# Designing a nanobody against a DUF3253 protein

The target is a DUF3253 domain-containing protein from Rhodospirillales.

Target sequence: MNSTANRQDDAEKPSESASLDPVARHILDLLAAAGPGQSLSPDQVAQAFAEPRRKKSDPPDVWRKYMNAVRQQALYLARAGQIVILRRGQAQDPNAPIKGLIRLALPEKKPA

Starting nanobody, numbered sequentially rather than by an antibody scheme: EVQLVESGGGLVQAGGSLRLSCVASGITSSNKIMAWYRQPPGNERDWVATILLSWPYYADSVKGRFTVSRDNAKNTLYLQMNSLEPEDTATYYCWDLNSGIWGQGTLVTVSS

Every structure and binding outcome here comes from computation, and none from experiment.

## CDR3 and the neighbours of target Glu51

Q: Is Tyr58→Trp with Leu97→Arg expected to increase the binder's affinity for the target?

A: No, a large decrease is expected. In the starting design, binder Tyr58 only grazes target Gln38, while binder Leu97 rests on target Ala33. The variant has no reliable predicted pose. A long, charged arginine may suit alanine's methyl group poorly, but either change could be responsible. The starting design remains the current lead.

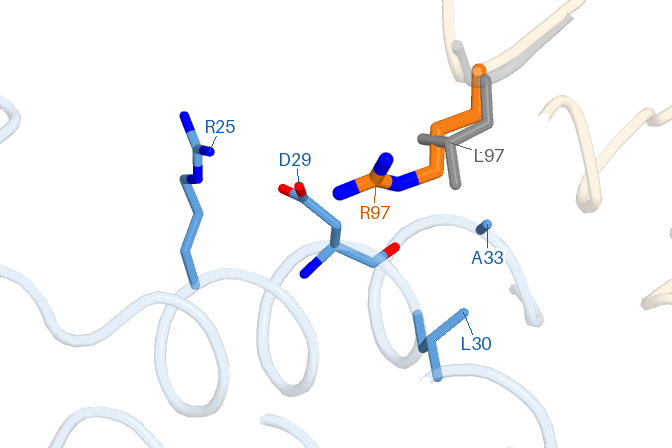
Leu97→Arg laid onto the earlier pose, with the old side chain gray, the new one orange, and target Arg25, Asp29, Leu30 and Ala33 blue. These views use one predicted model apiece and draw its polar contacts as dashes; the description keeps to bonds found in a majority of the models.

Q: What is the predicted binding outcome of Lys32→Arg with Leu53→Tyr?

A: A large reduction. Binder Lys32, in CDR1, forms a salt bridge with target Glu51, and binder Leu53, in CDR2, lies against target Gln47, Ala48 and Glu51. The changes keep the positive charge but add bulk, possibly crowding this helix, and the variant cannot be placed with confidence.

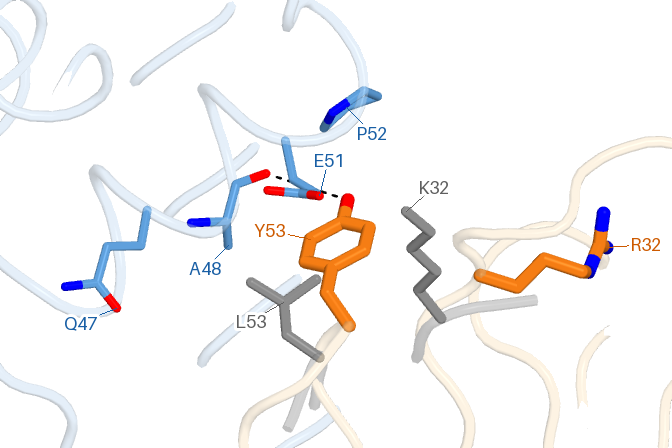
Leu53→Tyr and Lys32→Arg beside target Gln47, Ala48, Glu51 and Pro52.

Q: Does Leu53→Gly with Trp55→Ser leave predicted binding unchanged?

A: No, it goes down sharply. Binder Trp55 covers target Gln44 and Gln47, next to the patch under binder Leu53. Glycine and serine offer very little surface to lay along that helix, which may be why no convincing complex emerges.

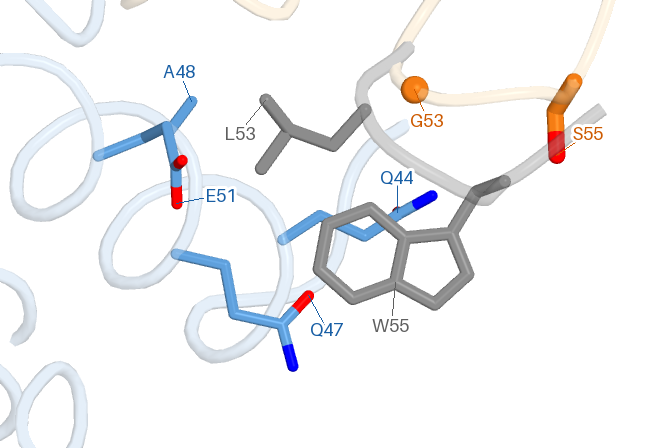
Leu53→Gly and Trp55→Ser facing target Gln44, Gln47, Ala48 and Glu51.

## Around target Ala33 and the following loop

Q: Briefly, what is the expected effect of Lys32→Ile with Tyr57→Val?

A: The pair is expected to diminish binding greatly. Binder Tyr57, in CDR2, lies over target loop residues Gln38 and Leu40 and hydrogen-bonds to target Gln44. Valine has much less reach, and isoleucine at binder position 32 cannot form a salt bridge. Either could matter, and the variant's pose is uncertain.

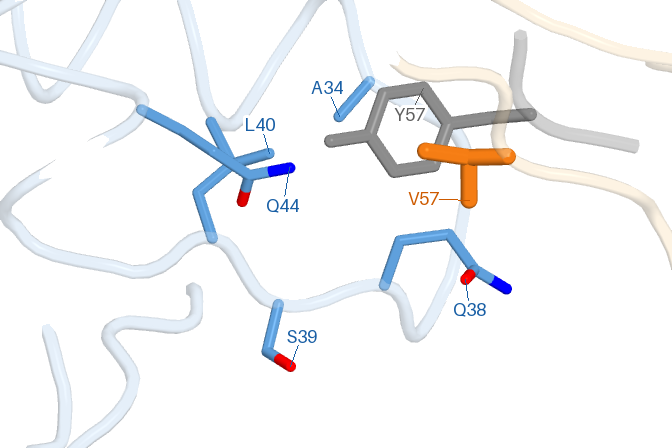
Tyr57→Val near target Gln38, Leu40 and Gln44.

Q: Is Leu97→Asn expected to increase affinity?

A: No, a steep decrease is expected. Binder Leu97, in CDR3, makes a nonpolar contact with target Ala33, and with asparagine there is no dependable pose. The two side chains are similar in size, so the likely problem is polarity: an amide gives up water when buried, and a methyl group offers no hydrogen bond in return.

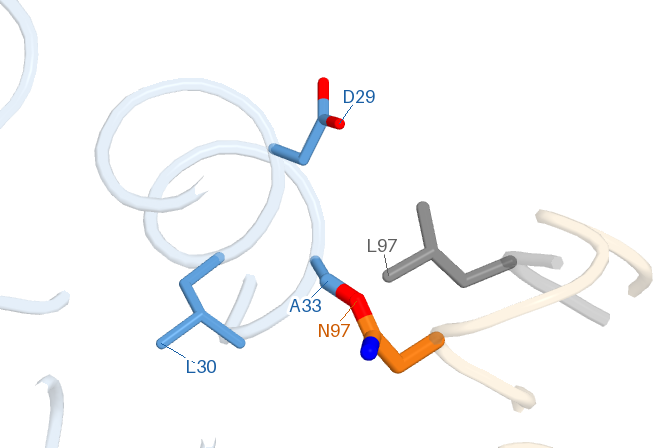
Leu97→Asn beside target Asp29, Leu30 and Ala33.

Q: What binding outcome is predicted for Lys32→Arg with Leu52→Ile?

A: No meaningful shift, so the current lead stays. Binder Leu52, in CDR2, touches target Leu30 and Leu40; isoleucine keeps both and adds target Ala34. Binder Arg32, however, loses the salt bridge to target Glu51 and finds no lasting partner. A gain may offset a loss, or both changes may matter little.

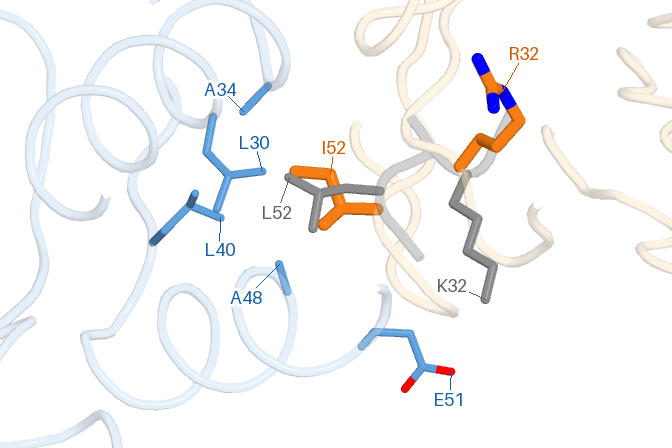
Leu52→Ile and Lys32→Arg with target Leu30, Ala34, Leu40 and Glu51.

Q: Does Trp95→Phe with Leu97→Val leave modelled binding unchanged?

A: No, it goes down. Both original CDR3 residues press against target Ala33. Their replacements are still hydrophobic but smaller, and may fall short of it, though the pose is too uncertain to confirm this.

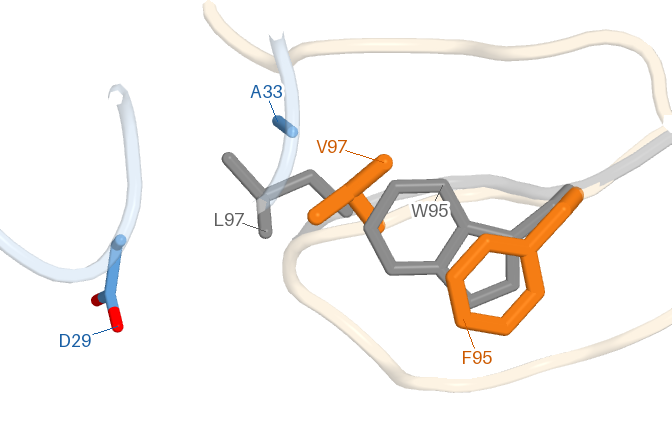
Leu97→Val and Trp95→Phe laid onto the earlier pose, near target Asp29 and Ala33.

## The CDR2 face

Q: What should we expect from Leu52→Phe with Leu53→Val?

A: Binding is expected to diminish greatly. Binder Leu52 meets target Leu30 and Leu40, while binder Leu53 meets the helix around target Ala48. This trial enlarges one side chain and shortens the other, and yields no trustworthy pose. Hydrophobic character alone appears insufficient; shape probably matters too.

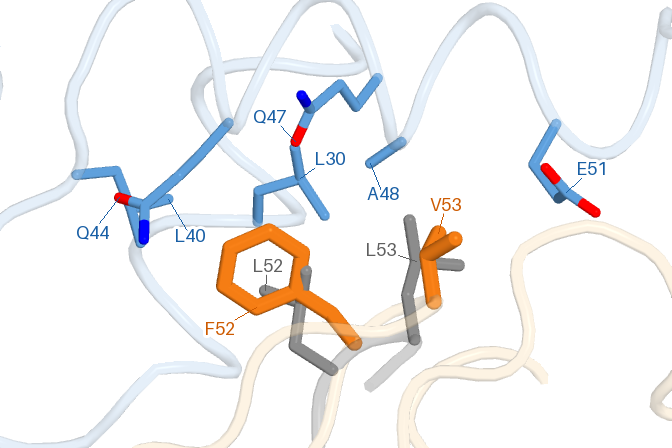
Leu52→Phe and Leu53→Val among target Leu30, Leu40, Gln47, Ala48 and Glu51.

Q: Is Thr50→Ser with Tyr57→Glu expected to raise affinity?

A: No, a large drop is expected. Binder Thr50 hydrogen-bonds to the backbone of target Ala33 and nestles against target Ala33 and Ala34. Serine keeps the hydroxyl but lacks the methyl, while glutamate puts a charge where a ring covers target Leu40. Both could weaken nonpolar packing, but the new contacts cannot be established.

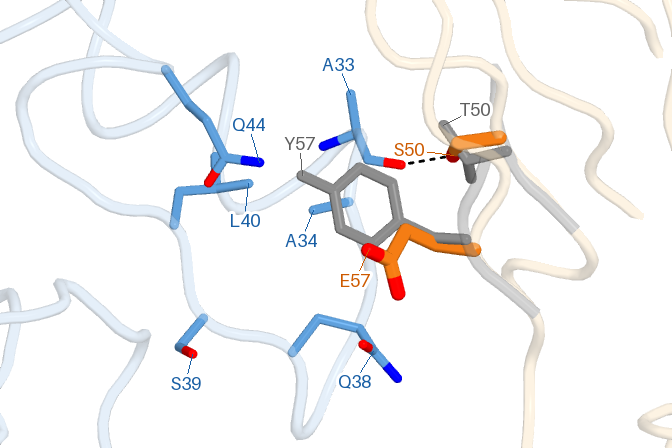
Tyr57→Glu and Thr50→Ser near target Ala33, Ala34, Gln38, Leu40 and Gln44.

Q: What is the predicted outcome of Leu53→Phe alone?

A: A large reduction in binding. Leucine fits against target Gln47, Ala48 and Glu51, whereas phenylalanine leaves the binder without a clear placement. Tyrosine, glycine and valine here also fare badly, although each comes with a second change. Together, these trials suggest a preference for leucine's size and shape.

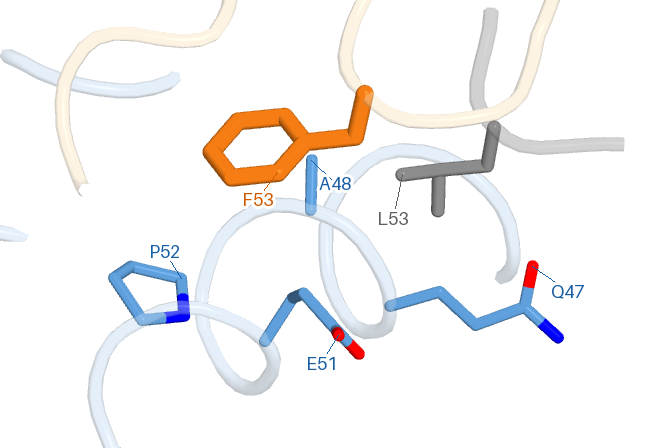
Leu53→Phe against target Gln47, Ala48, Glu51 and Pro52.

Q: Does Tyr57→Asn leave predicted binding where it is?

A: No, it falls. Binder Asn57 only brushes target Ala34, Gln38 and Leu40, giving up both tyrosine's close packing and its hydrogen bond to target Gln44. This trial cannot tell us which loss matters more.

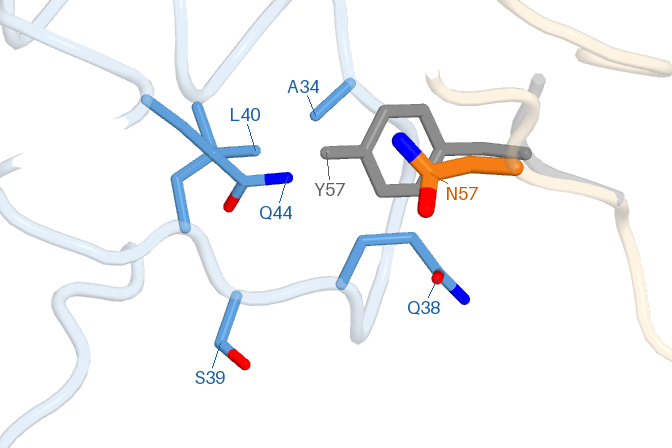
Tyr57→Asn beside target Ala34, Gln38, Leu40 and Gln44.

Q: A short answer, please: what is the expected effect of Leu52→Phe alone?

A: It is expected to diminish binding severely. Leucine's contacts with target Leu30 and Leu40 give way to an unresolved pose. Since isoleucine is accommodated here, the space probably admits a branched aliphatic chain but not a ring. This change could by itself explain the earlier result with Leu53→Val, so valine's own effect is open.

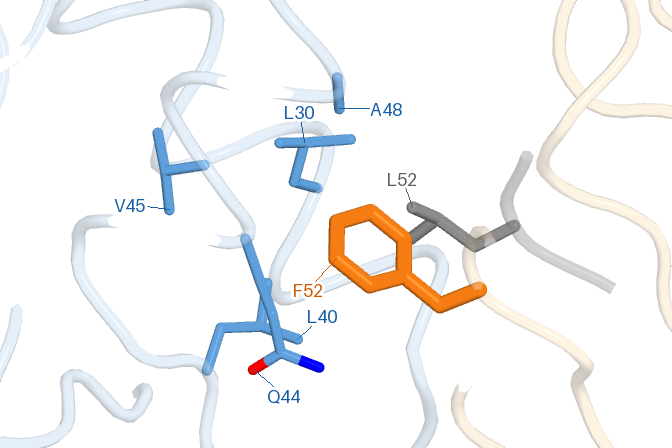
Leu52→Phe among target Leu30, Leu40, Gln44, Val45 and Ala48.

Q: Is Trp55→Asn with Tyr57→Asn expected to increase affinity?

A: No, a large decrease is expected. Small amides replace the binder rings covering target Gln38, Leu40, Gln44 and Gln47, and no credible pose remains. The loss exceeds that of Tyr57→Asn alone, suggesting that the broad surface of binder Trp55 makes its own contribution.

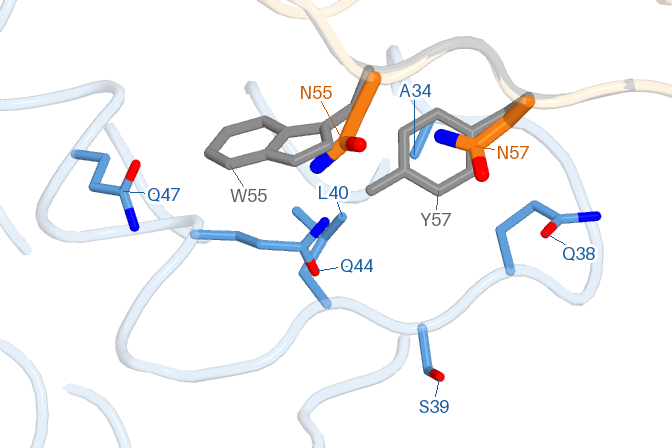
Tyr57→Asn and Trp55→Asn laid onto the earlier pose, with target Gln38, Leu40, Gln44 and Gln47.

## The target helices and the loop between them

Q: What is the predicted binding outcome of Leu52→Ile with Asn98→Tyr?

A: A large improvement, and both changes enter the current lead. Binder Ile52 again adds target Ala34 to its contacts with target Leu30 and Leu40. In CDR3, Asn98 has no stable partner, but Tyr98 hydrogen-bonds to the backbone of target Ala48 and leans on target Pro52. Aromatic rings pair well with proline, making this a plausible source of the gain, although neither change is tested alone.

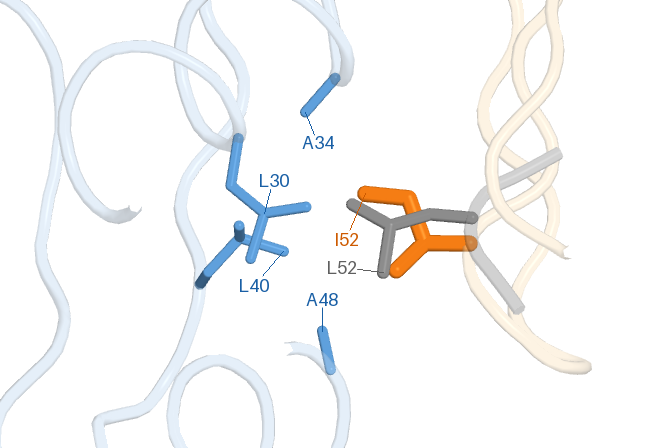
Leu52→Ile with target Leu30, Ala34, Leu40 and Ala48.

Q: Does Lys32→Tyr with Thr50→Leu leave the current lead's predicted binding unchanged?

A: No, it drops a long way. Tyrosine lacks the charge that pairs with target Glu51, and leucine lacks the hydroxyl that bonds to the backbone of target Ala33. Both are also bulkier. The resulting pose is unreliable, and this trial does not separate their effects.

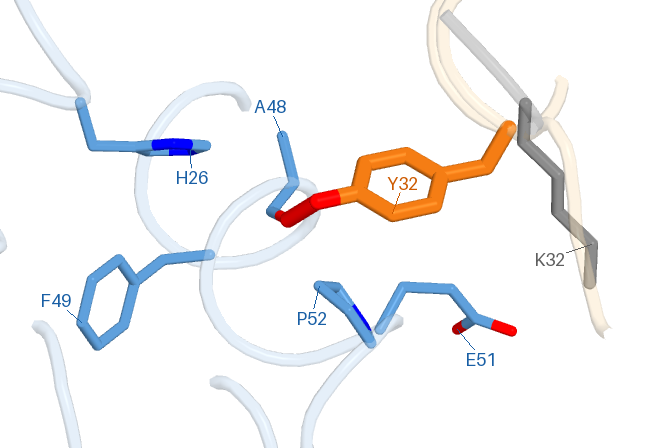
Lys32→Tyr near target His26, Ala48, Phe49, Glu51 and Pro52.

Q: In short, what is the expected effect of Ser30→Arg with Leu97→Phe?

A: They are expected to enhance binding, and both are carried forward. Going into this trial, binder Leu97 rests on target Asp29; Phe97 spreads across target His26, Asp29, Leu30 and Ala33. In CDR1, Ser30 touches target Pro52, whereas Arg30 holds no consistent contact. The ring's wider coverage of the helix is the more visible explanation, but arginine may also contribute.

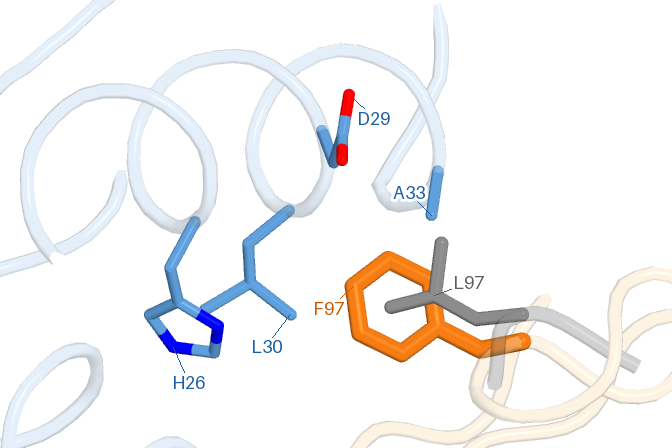
Leu97→Phe beside target His26, Asp29, Leu30 and Ala33.

Q: Is Lys32→Tyr on its own expected to increase affinity?

A: No, a large decrease is expected. Binder Tyr32 still touches target Glu51, but the salt bridge is gone. That may be only part of the reason, since the earlier variant with Arg32 and Ile52 loses the bridge without an overall penalty. The position may favor a flexible, positive side chain over a rigid, neutral ring.

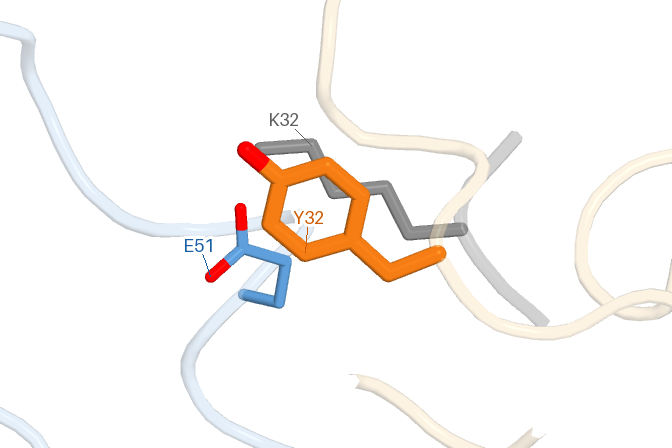
Lys32→Tyr next to target Glu51.

Q: What binding outcome is computed for Trp55→Leu with Phe97→Ile?

A: A large reduction. Binder Trp55 covers target Gln44 and Gln47, and binder Phe97 covers the helix around target Asp29 and Leu30. With smaller aliphatic residues at both sites, the binder has no well-defined position on the target. Broad, flat side chains may cover these surfaces better, though the loss cannot be assigned to either change.

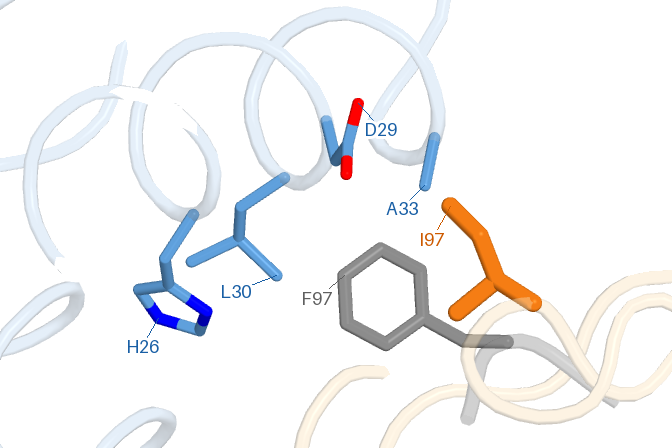
Phe97→Ile laid onto the earlier pose, with target His26, Asp29, Leu30 and Ala33.

Q: Does Tyr57→Phe leave predicted binding unchanged?

A: No, it goes up, and the change joins the current lead. Binder Phe57 stays against target Gln38 and Leu40 while losing the hydrogen bond to target Gln44. Contacts alone do not explain the gain; perhaps that bond fails to repay the cost of taking the hydroxyl out of water. Alongside the asparagine, valine and glutamate variants, this points to the ring as the useful part.

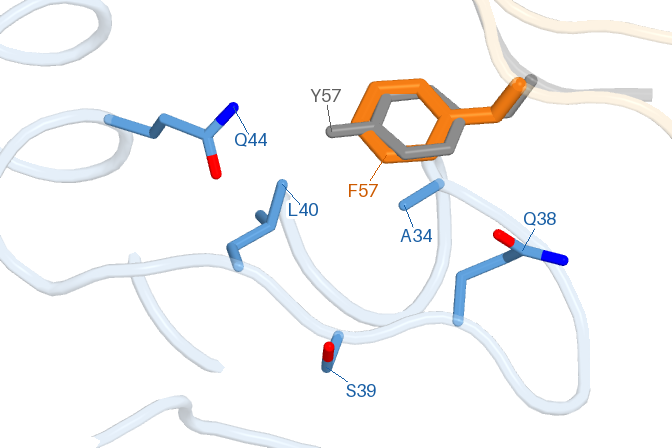
Tyr57→Phe near target Ala34, Gln38, Leu40 and Gln44.

## The whole interface

The best design overall carries Ser30→Arg, Leu52→Ile, Tyr57→Phe, Leu97→Phe and Asn98→Tyr. It is predicted to bind far better than the start, with a confidently modelled interface.

Final sequence: EVQLVESGGGLVQAGGSLRLSCVASGITSRNKIMAWYRQPPGNERDWVATIILSWPFYADSVKGRFTVSRDNAKNTLYLQMNSLEPEDTATYYCWDFYSGIWGQGTLVTVSS

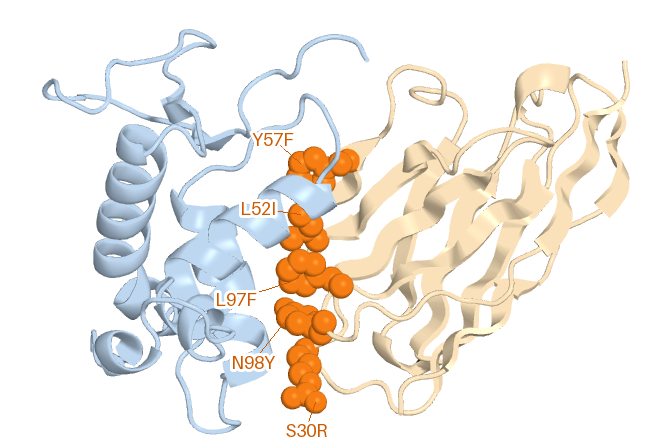
The final complex, with the target pale blue, the binder pale orange, and side chains that differ from the start as orange spheres.

The predictions favor a largely hydrophobic binder face spanning the target's two helices and their connecting loop. Medium-sized aliphatic residues suit its middle: binder Ile52 against target Leu30, Ala34 and Leu40, and binder Leu53 against target Gln47 and Glu51.

Around these, they favor aromatic rings. Binder Trp55 covers target Gln44 and Gln47, Phe57 covers target Gln38 and Leu40, Trp95 and Phe97 meet the helix bearing target Ala33, and Tyr98 reaches target Ala48 and Pro52. Binder Trp47, on target Ala34 and the following loop, and binder Ile33, on target Leu30, also make contact, but no trial varies them. Among polar residues, the predictions support keeping binder Lys32 opposite target Glu51, and binder Thr50 at the backbone of target Ala33, though Thr50 is only ever changed alongside another residue.

They disfavor rings at binder positions 32, 52 and 53, small polar residues at 55, 57 and 97, and the tyrosine hydroxyl at 57.